Computed effects of sequence edits in a 69-residue minibinder against a PtsN-like protein

The target was the putative PTS IIA-like nitrogen-regulatory protein PtsN from Eubacteriales, and the binder was a helical minibinder of 69 residues. All structures and effects described here were computed with a structure prediction model, and none were measured.

Target sequence: MAVKEILDKRVIDLNMKAGNKDEVIRHLAGLLKNAGYVEDLEGYVKDVYLREEEGITGIGGHVAIPHGKSEFVDKVGIAVGRTQQMVDWESYDEEPVDLFFLFAVPSDSGGVKDHLRLIAELAGKLGNEAIMQKLQAASTYEDLLDAFS

Starting binder sequence: SILRKILIILLEDFLKDNPDYPDEFKEAFEILRSKFDALENGEITDEEELKEILKFVARIIDKLDEEDQ

Here is the predicted structure of the unmutated complex.
């Protein structure tokens, strides 16, 4: 399963005004709901917060990968957001974040495994410095596609 | 490295999501727990080793999926 194949322009916003964690999560979750990935916005957001309380999702390079297994997710998806300013976010390098990959994870066994496969592929891509630089410079949906090619 | 940090997240999720794995996966899960602990402690920093861990966990995810099918 390739990240490029599941990227959906409807759930990407590379110019978000969000200034804190709650605003980031709710904005991206709203995109996921409007595109049909999520059926209950508040339920999904609660499940994302539960995972955020369990461990760090900021990975360095000003990037975070928030996620949450939820019965309110209909299909696996990734919302991608870049904020106009850095947002305080718990991160392994203790730096703020402005690029977010919010995963929509169904709660059934197949959804959980698809999610794990997506994180595994993302790990291979984000661990590549050239790809990370492309992602950090991306300003359009096409830029994201190029970075994941 | 960013790869090490994502692997910590991946393994944390994987182990938490599969607490009751089939007996034939016992050795694989013991290896994954050991790698997770070593990653958290900073004992694994070599990029080639990190890539091999990633390949191994991806293979186990696929095998678990095949058993469910």
């Amino acid at each position: 399963m390739a990240v490029k194949e599941i990227l959906d322009k409807r759930v990407i916003d590379l110019n978000m005004k969000a200034g804190n964690k709650d605003e980031v999560i709710r904005h991206l979750a709203g995109l996921l709901k409007n595109a049909g990935y999520v059926e209950d916005l508040e339920g999904y957001v609660k499940d994302v917060y539960l995972r955020e309380e369990e461990g760090i999702t900021g990975i360095g390079g000003h990037v975070a990968i928030p996620h949450g297994k939820s019965e309110f997710v209909d299909k696996v998806g990734i919302a991608v957001g870049r904020t106009q300013q850095m947002v305080d976010w718990e991160s392994y390098d203790e730096e703020p974040v402005d690029l977010f990959f919010l995963f929509a994870v169904p709660s059934d066994s197949g959804g959980v495994k698809d999610h794990l496969r997506l994180i595994a592929e993302l790990a291979g891509k984000l661990g590549n410095e050239a790809i990370m630089q492309k992602l950090q410079a991306a300003s359009t949906y096409e830029d994201l596609l190029d970075a994941f090619s | 490295s960013i790869l090490r940090k994502i692997l910590i997240i991946l393994l944390e999720d994987f182990l938490k999501d599969n607490p009751d794995y089939p007996d034939e996966f016992k050795e694989a899960f013991e290896i994954l727990r050991s790698k997770f602990d070593a990653l958290e402690n900073g004992e694994i920093t070599d990029e080639e080793e990190l890539k091999e861990i990633l390949k191994f966990v991806a293979r186990i995810i696929d095998k678990l999926d095949e058993e469910d099918q």

In the starting model, helix 1 of the binder supplied most of the interface. Binder residues I2, L3, I6 and L10 lay against a largely nonpolar target surface that included I59, L116, A120, A123, L126 and M132, while I9 met T57, I65 and Y92. Acidic binder residues faced basic target residues: E12 and D13 paired with R51, and D17 with K69. Binder K16 made the opposite pairing with target E54. Helix 3 added L54 against A120 and A123, I61 against L116 and R117, and D62, D65 and D68 near K113 and R117. This design served as the first baseline. Each candidate below was compared with the baseline of its time, which was replaced only when a candidate was predicted to be better.

Candidate 1 carried a single edit, K to L at position 5 in helix 1 of the binder. It was likely on par with the baseline as a binder, and the baseline was kept. K5 had rested against target I59 and Y92, and L5 rested against the same two residues. The unchanged contacts fit the flat prediction: a nonpolar side chain probably replaced the nonpolar part of lysine without adding anything new.

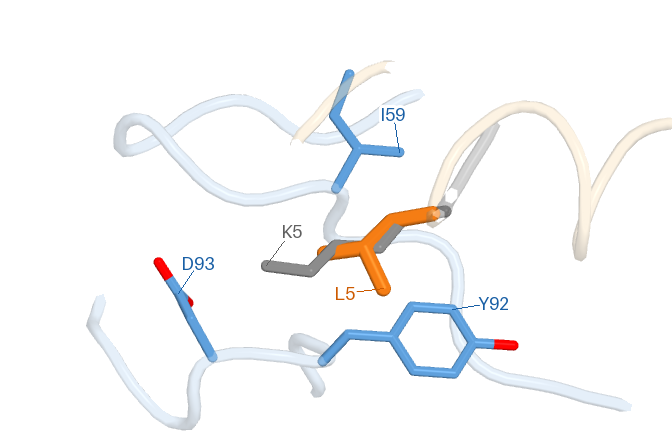
K to L at position 5 of the binder, with the old side chain in gray, the new one in orange, and target residues I59, Y92 and D93 in blue. Each close-up shows one of several predicted models, with close polar atoms joined by dashes; the text follows the consensus of the predictions, so the two can differ.

Candidate 2 carried L to Y at position 54, in helix 3. The variant showed reduced predicted binding to the target, and the baseline was kept. L54 had touched target A120 and A123, whereas Y54 kept only A120. Nearby, binder I61 lost its contact with R117 and D65 lost one with K113. The larger aromatic ring probably suited this small alanine surface less well than leucine did.

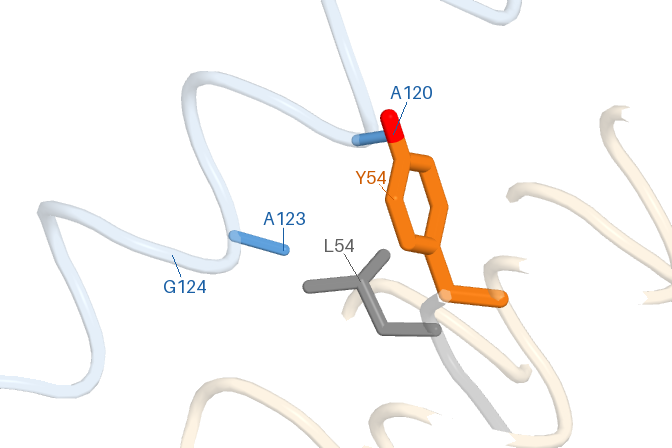
L to Y at position 54 of the binder, near target residues A120, A123 and G124.

Candidate 3 returned to position 5, with K to N. Predicted binding was up, and this variant became the baseline. N5 still lay against I59 and Y92, as K5 had, but its side chain also formed a hydrogen bond to the backbone of I59. That added polar contact is the likely reason for the gain, since L5 had kept the same packing without it and had only matched lysine.

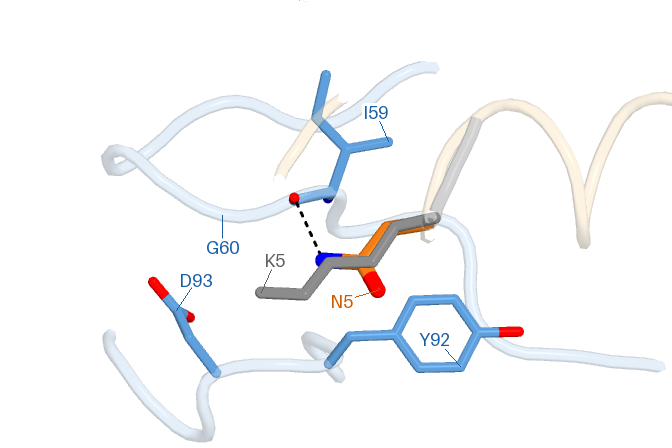
K to N at position 5 of the binder, with target residues I59, G60, Y92 and D93.

Candidate 4 combined three edits: I to P at position 2, L to M at position 3, and N to F at position 18, in the loop after helix 1. Scored against the baseline, its predicted binding was judged better, and it was carried forward. The contacts were mixed. P2 touched I59, L126 and G127 only lightly, where I2 had packed against I59, G60, L126 and M132. M3 moved from A123 to G127. F18 gained clear contacts with G111, V112 and H115, where N18 had made only a light one with L116. The binder also shifted its pose, and E12 lost its salt bridge with R51. The new aromatic contacts at position 18 may have helped, but the three edits were not separated.

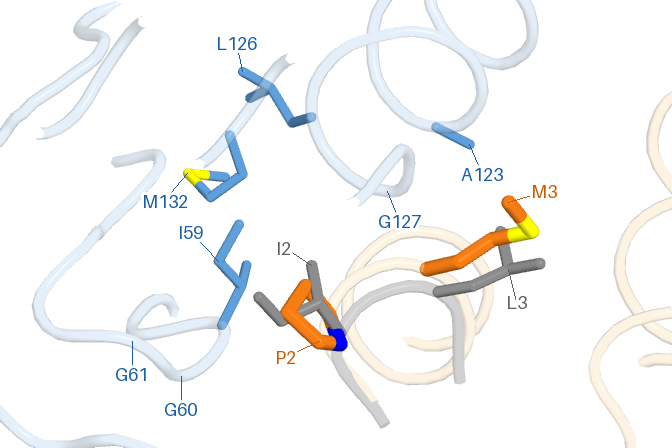
I to P at position 2 and L to M at position 3 of the binder, with target residues I59, G60, G61, A123, L126, G127 and M132.

Candidate 5 carried P to M at position 2, F to R at position 14, and L to D at position 64. The predicted affinity showed a large loss, and the baseline was kept. M2 gained packing on I59 and M132, and D64 added a salt bridge to K113. R14, however, no longer met L116 and I119 as F14 had, though it hydrogen-bonded to H115. F18 lost its contacts with G111, V112 and H115. A charged side chain in place of a nonpolar one at position 14 may have contributed, but the edits came together.

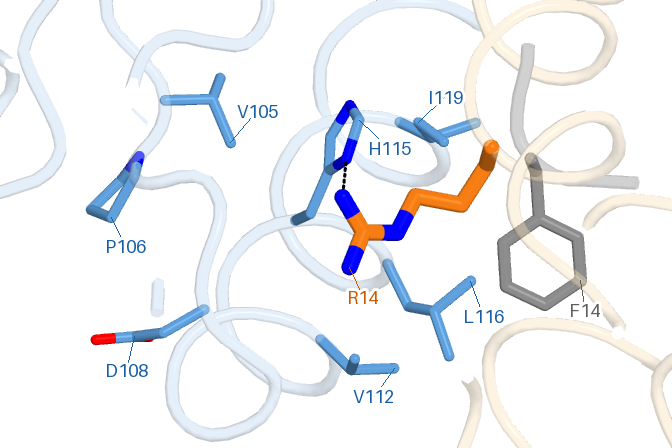
F to R at position 14 of the binder, with target residues V105, P106, D108, V112, H115, L116 and I119.

Candidate 6 carried I to L at position 6, L to K at position 11, L to A at position 64, and D to E at position 68. In this variant the binder's predicted hold on the target was much weaker, and the baseline was kept. L6 met the same five residues as I6: I59, I65, L122, A123 and L126. K11 lost the contact that L11 had made with I119, and A64 only grazed K113. E68 kept the salt bridge with K113 and added a hydrogen bond to S109. The pose also moved. Lost nonpolar contact at positions 11 and 64 is a possible cause, but no single edit can be blamed.

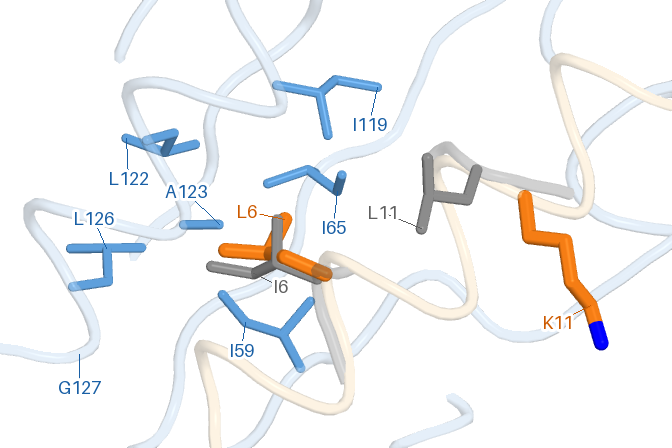
I to L at position 6 and L to K at position 11 of the binder, near target residues I59, I65, I119, L122, A123, L126 and G127.

Candidate 7 carried F to L at position 14, A to D at position 28, K to Y at position 51, and L to K at position 54. It was likely a better binder than the baseline, and it took over that role. L14 touched only L116, fewer residues than F14 had. K54 kept the contact with A123 and added G124. Positions 28 and 51 had no steady target contact before or after. The pose shifted again, with L10 returning to L116 and P2 now packing on M132. The local contacts do not settle which edit mattered.

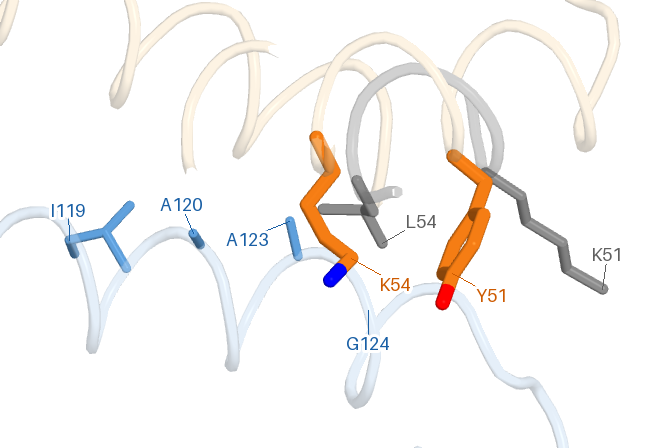
L to K at position 54 and K to Y at position 51 of the binder, with target residues I119, A120, A123 and G124.

Candidate 8 carried M to I at position 3, N to F at position 5, L to F at position 7, and D to E at position 65. The variant showed much reduced predicted binding, and the baseline was kept. I3 still met A123, and F7 added I119. F5 kept I59 and Y92 but lost the hydrogen bond to the backbone of I59, as a nonpolar ring must. E65 kept its salt bridge with R117 but not the one with K113. These polar losses may explain part of the drop, although the pose also shifted.

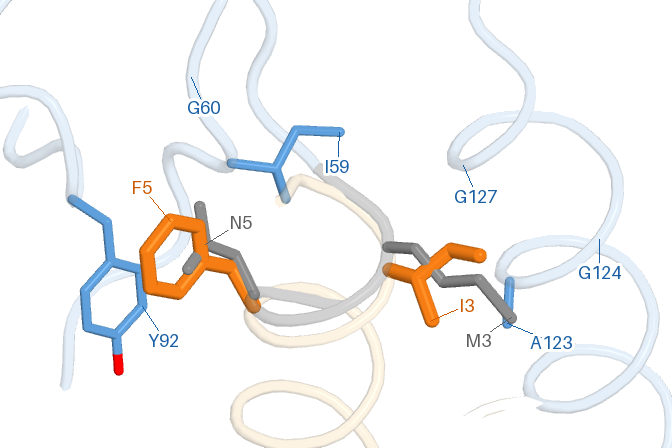
N to F at position 5 and M to I at position 3 of the binder, near target residues I59, G60, Y92, A123, G124 and G127.

Candidate 9 carried E to L at position 47, in helix 3. Predicted binding was flat, and the baseline was kept. E47 had made no steady target contact, and L47 made only a light one with G127. Y51 gained contact with G124, including a hydrogen bond to its backbone, while I6 lost I119. These small exchanges are consistent with little net effect.

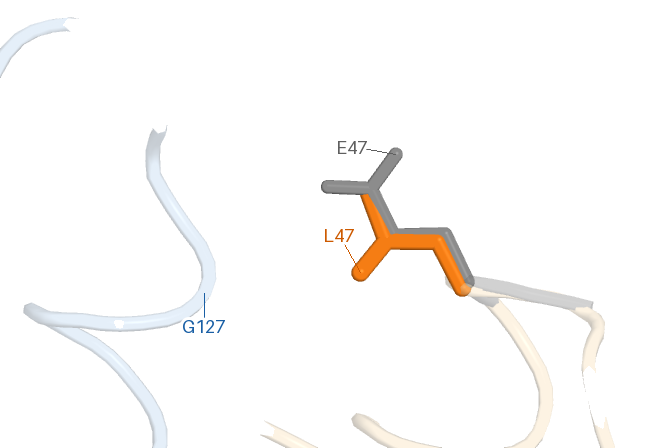
E to L at position 47 of the binder, near target residue G127.

Candidate 10 carried S to E at position 1, I to L at position 8, and D to P at position 13. Its predicted binding was judged far worse than the baseline's, and the baseline was kept. Positions 1 and 8 had made only light contacts. D13 had held a salt bridge with R51 and a hydrogen bond to H67, and P13 lost both, packing on H115 instead. Proline cannot replace that negative charge, and it tends to disrupt a helix, so position 13 is a plausible source of the loss, though not an isolated one.

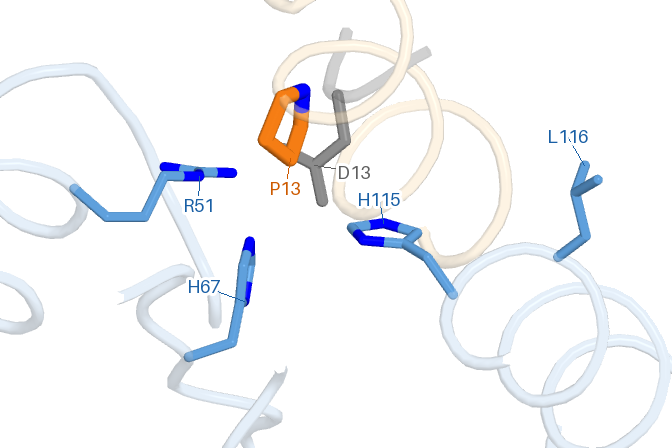
D to P at position 13 of the binder, with target residues R51, H67, H115 and L116.

Candidate 11 carried P to V at position 2. The predicted affinity was at parity, and the baseline was kept. P2 had packed on M132 alone, while V2 packed on I59, G60, L126 and M132. The contacts do not explain why this wider nonpolar footprint brought no predicted gain.

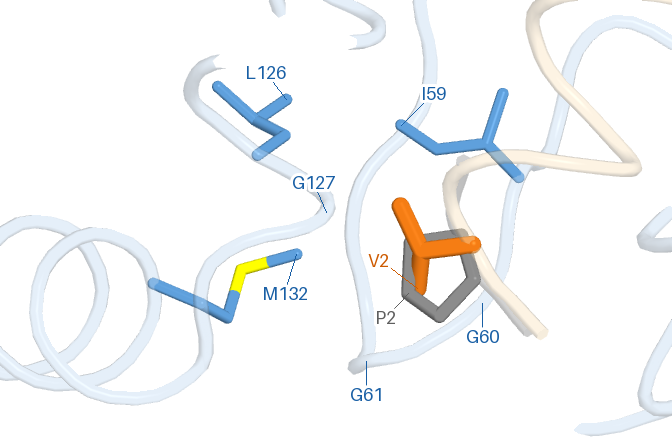
P to V at position 2 of the binder, with target residues I59, G60, G61, L126, G127 and M132.

Candidate 12 carried L to Q at position 64, in helix 3. With this edit the binder's predicted hold on the target was much weaker, and the baseline was kept. The backbone of L64 had hydrogen-bonded to K113, but Q64 only grazed that residue. The pose shifted, and L10 lost L116 while P2 lost M132. As the only edit, Q64 accounts for the predicted drop, but the local contact alone hardly explains its size.

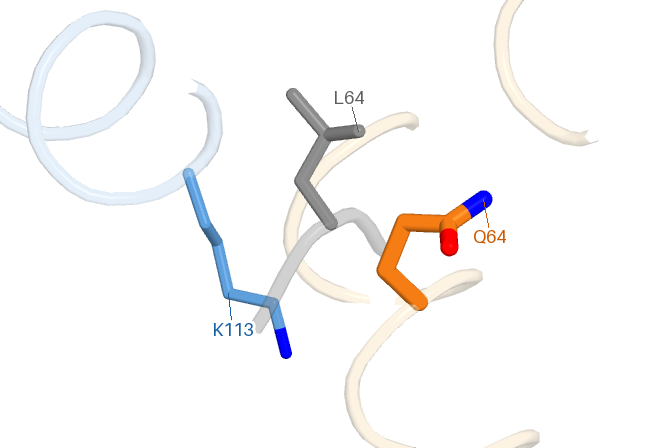
L to Q at position 64 of the binder, with the old binder laid onto the new pose and target residue K113 shown.

Candidate 13 carried I to A at position 6, L to F at position 14, P to K at position 19, and D to E at position 68. It was likely a far poorer binder than the baseline, which was kept. I6 had reached I59, I119, L122, A123 and L126, but A6 reached only A123. F14 gained V112, H115 and I119, and E68 lost the hydrogen bond to S109. K19, like P19, had no steady contact. The small alanine probably left much of the nonpolar surface uncovered, though the other edits may also have counted.

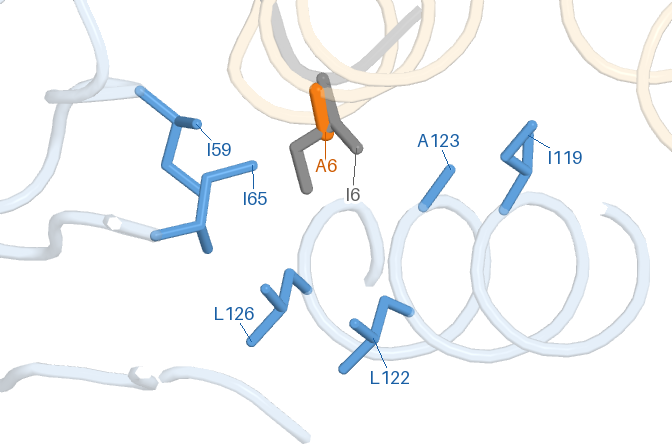
I to A at position 6 of the binder, with target residues I59, I65, I119, L122, A123 and L126.

Candidate 14 tested position 6 alone, with I to F. The variant showed much reduced predicted binding, and the baseline was kept. F6 held every contact of I6 and added I65, yet M3 and L7 both lost A123. The larger ring may have crowded its neighbors away from that small residue.

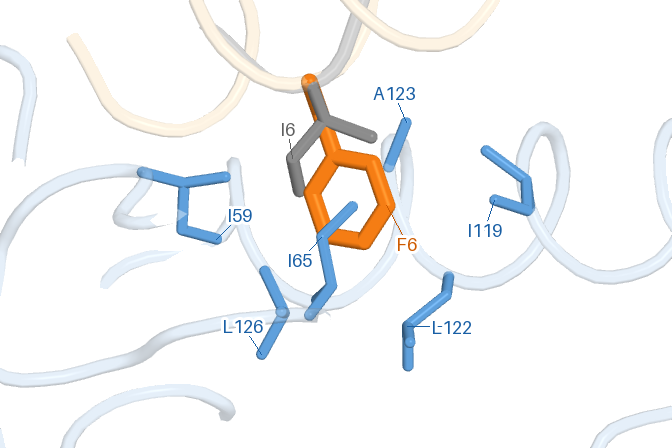
I to F at position 6 of the binder, with target residues I59, I65, I119, L122, A123 and L126.

Candidate 15 carried I to W at position 9, D to Y at position 13, and L to Q at position 64. Predicted binding was sharply down, and the baseline was kept. W9 lost T57 and Y92 but gained I59, H67 and I119, plus a hydrogen bond to the backbone of I65. Y13 gave up the salt bridge with R51 and packed on H67, F103, H115 and I119. Q64 again only grazed K113. Since Q64 alone had been predicted far worse, it may account for much of the loss, and the effects of W9 and Y13 remain unclear.

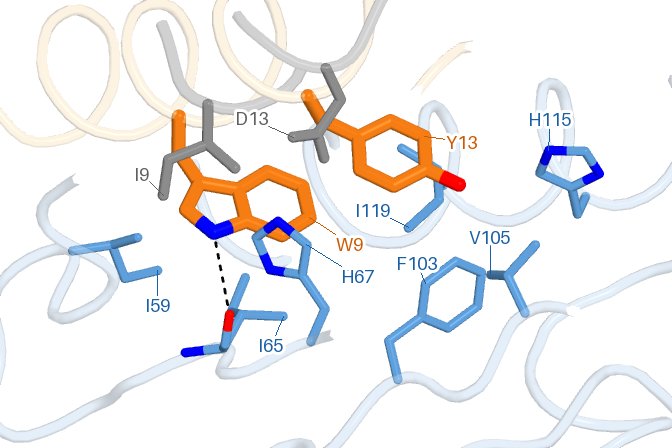
I to W at position 9 and D to Y at position 13 of the binder, with target residues I59, I65, H67, F103, V105, H115 and I119.

Candidate 16 carried K to W at position 54, I to E at position 61, and D to Y at position 65. Its predicted binding was judged far worse, and the baseline was kept. W54 exchanged A123 and G124 for A120. E61 lost K113 but kept L116 and R117, while Y65 lost the salt bridges with K113 and R117. Losing the negative charge of D65 beside two basic residues is a likely contributor, but the three edits were not separated.

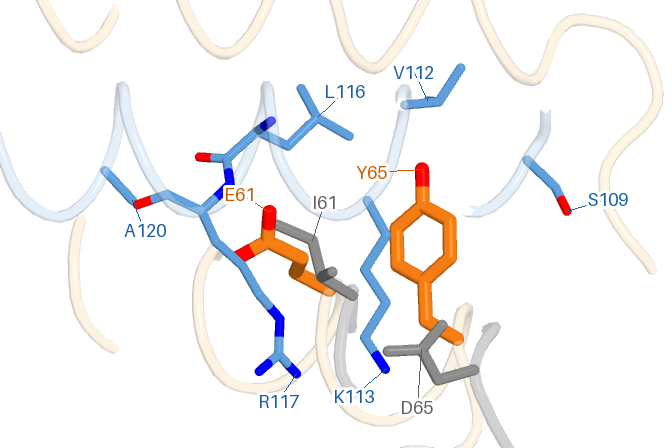
I to E at position 61 and D to Y at position 65 of the binder, with target residues S109, V112, K113, L116, R117 and A120.

The overall best design was therefore candidate 7, which combined the edits carried forward from candidates 3, 4 and 7. It was predicted to bind far better than the starting design, with a confidently modelled interface.

Final binder sequence: SPMRNILIILLEDLLKDFPDYPDEFKEDFEILRSKFDALENGEITDEEELYEIKKFVARIIDKLDEEDQ

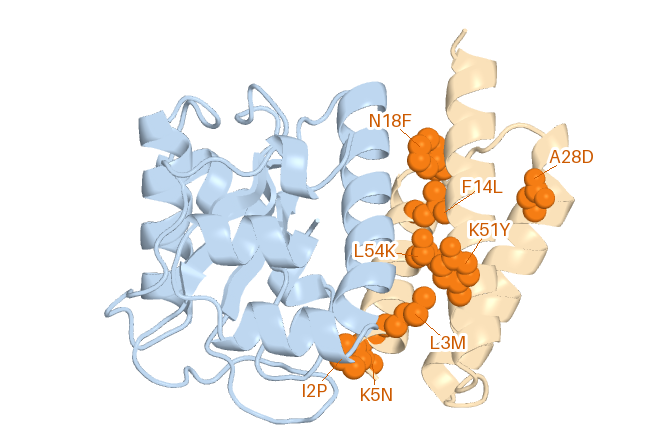
The whole final complex, with the target in pale blue, the binder in pale orange, and side chains that differ from the start as orange spheres.

Taken together, the predictions favor a binder whose helix 1 covers the target's nonpolar surface and whose charged residues face their opposites. Position 6 sits at the center of that surface and favors isoleucine: phenylalanine alone was predicted far worse, and leucine and alanine each appeared in far poorer combinations. Position 5 favors asparagine, which can hydrogen-bond to the backbone of I59 while resting against Y92; lysine and leucine lacked that bond. Position 2 looks tolerant, since proline and valine were equivalent.

Near R51 and H67, position 13 favors aspartate, although its replacements were tested only in combinations. In helix 3, aspartates at 62, 65 and 68 suit basic K113 and R117, and leucine is favored at 64, where glutamine alone was costly. At position 54, beside small residues A120, A123 and G124, the predictions favor avoiding large aromatic side chains: tyrosine alone was worse than leucine, and tryptophan appeared in a far poorer combination. Lysine there, leucine at 14 and phenylalanine at 18 belong to the best design, but their separate contributions remain unknown. More contacts did not reliably mean stronger predicted binding, so an edit is best judged by what its neighbors keep as well as by what it gains.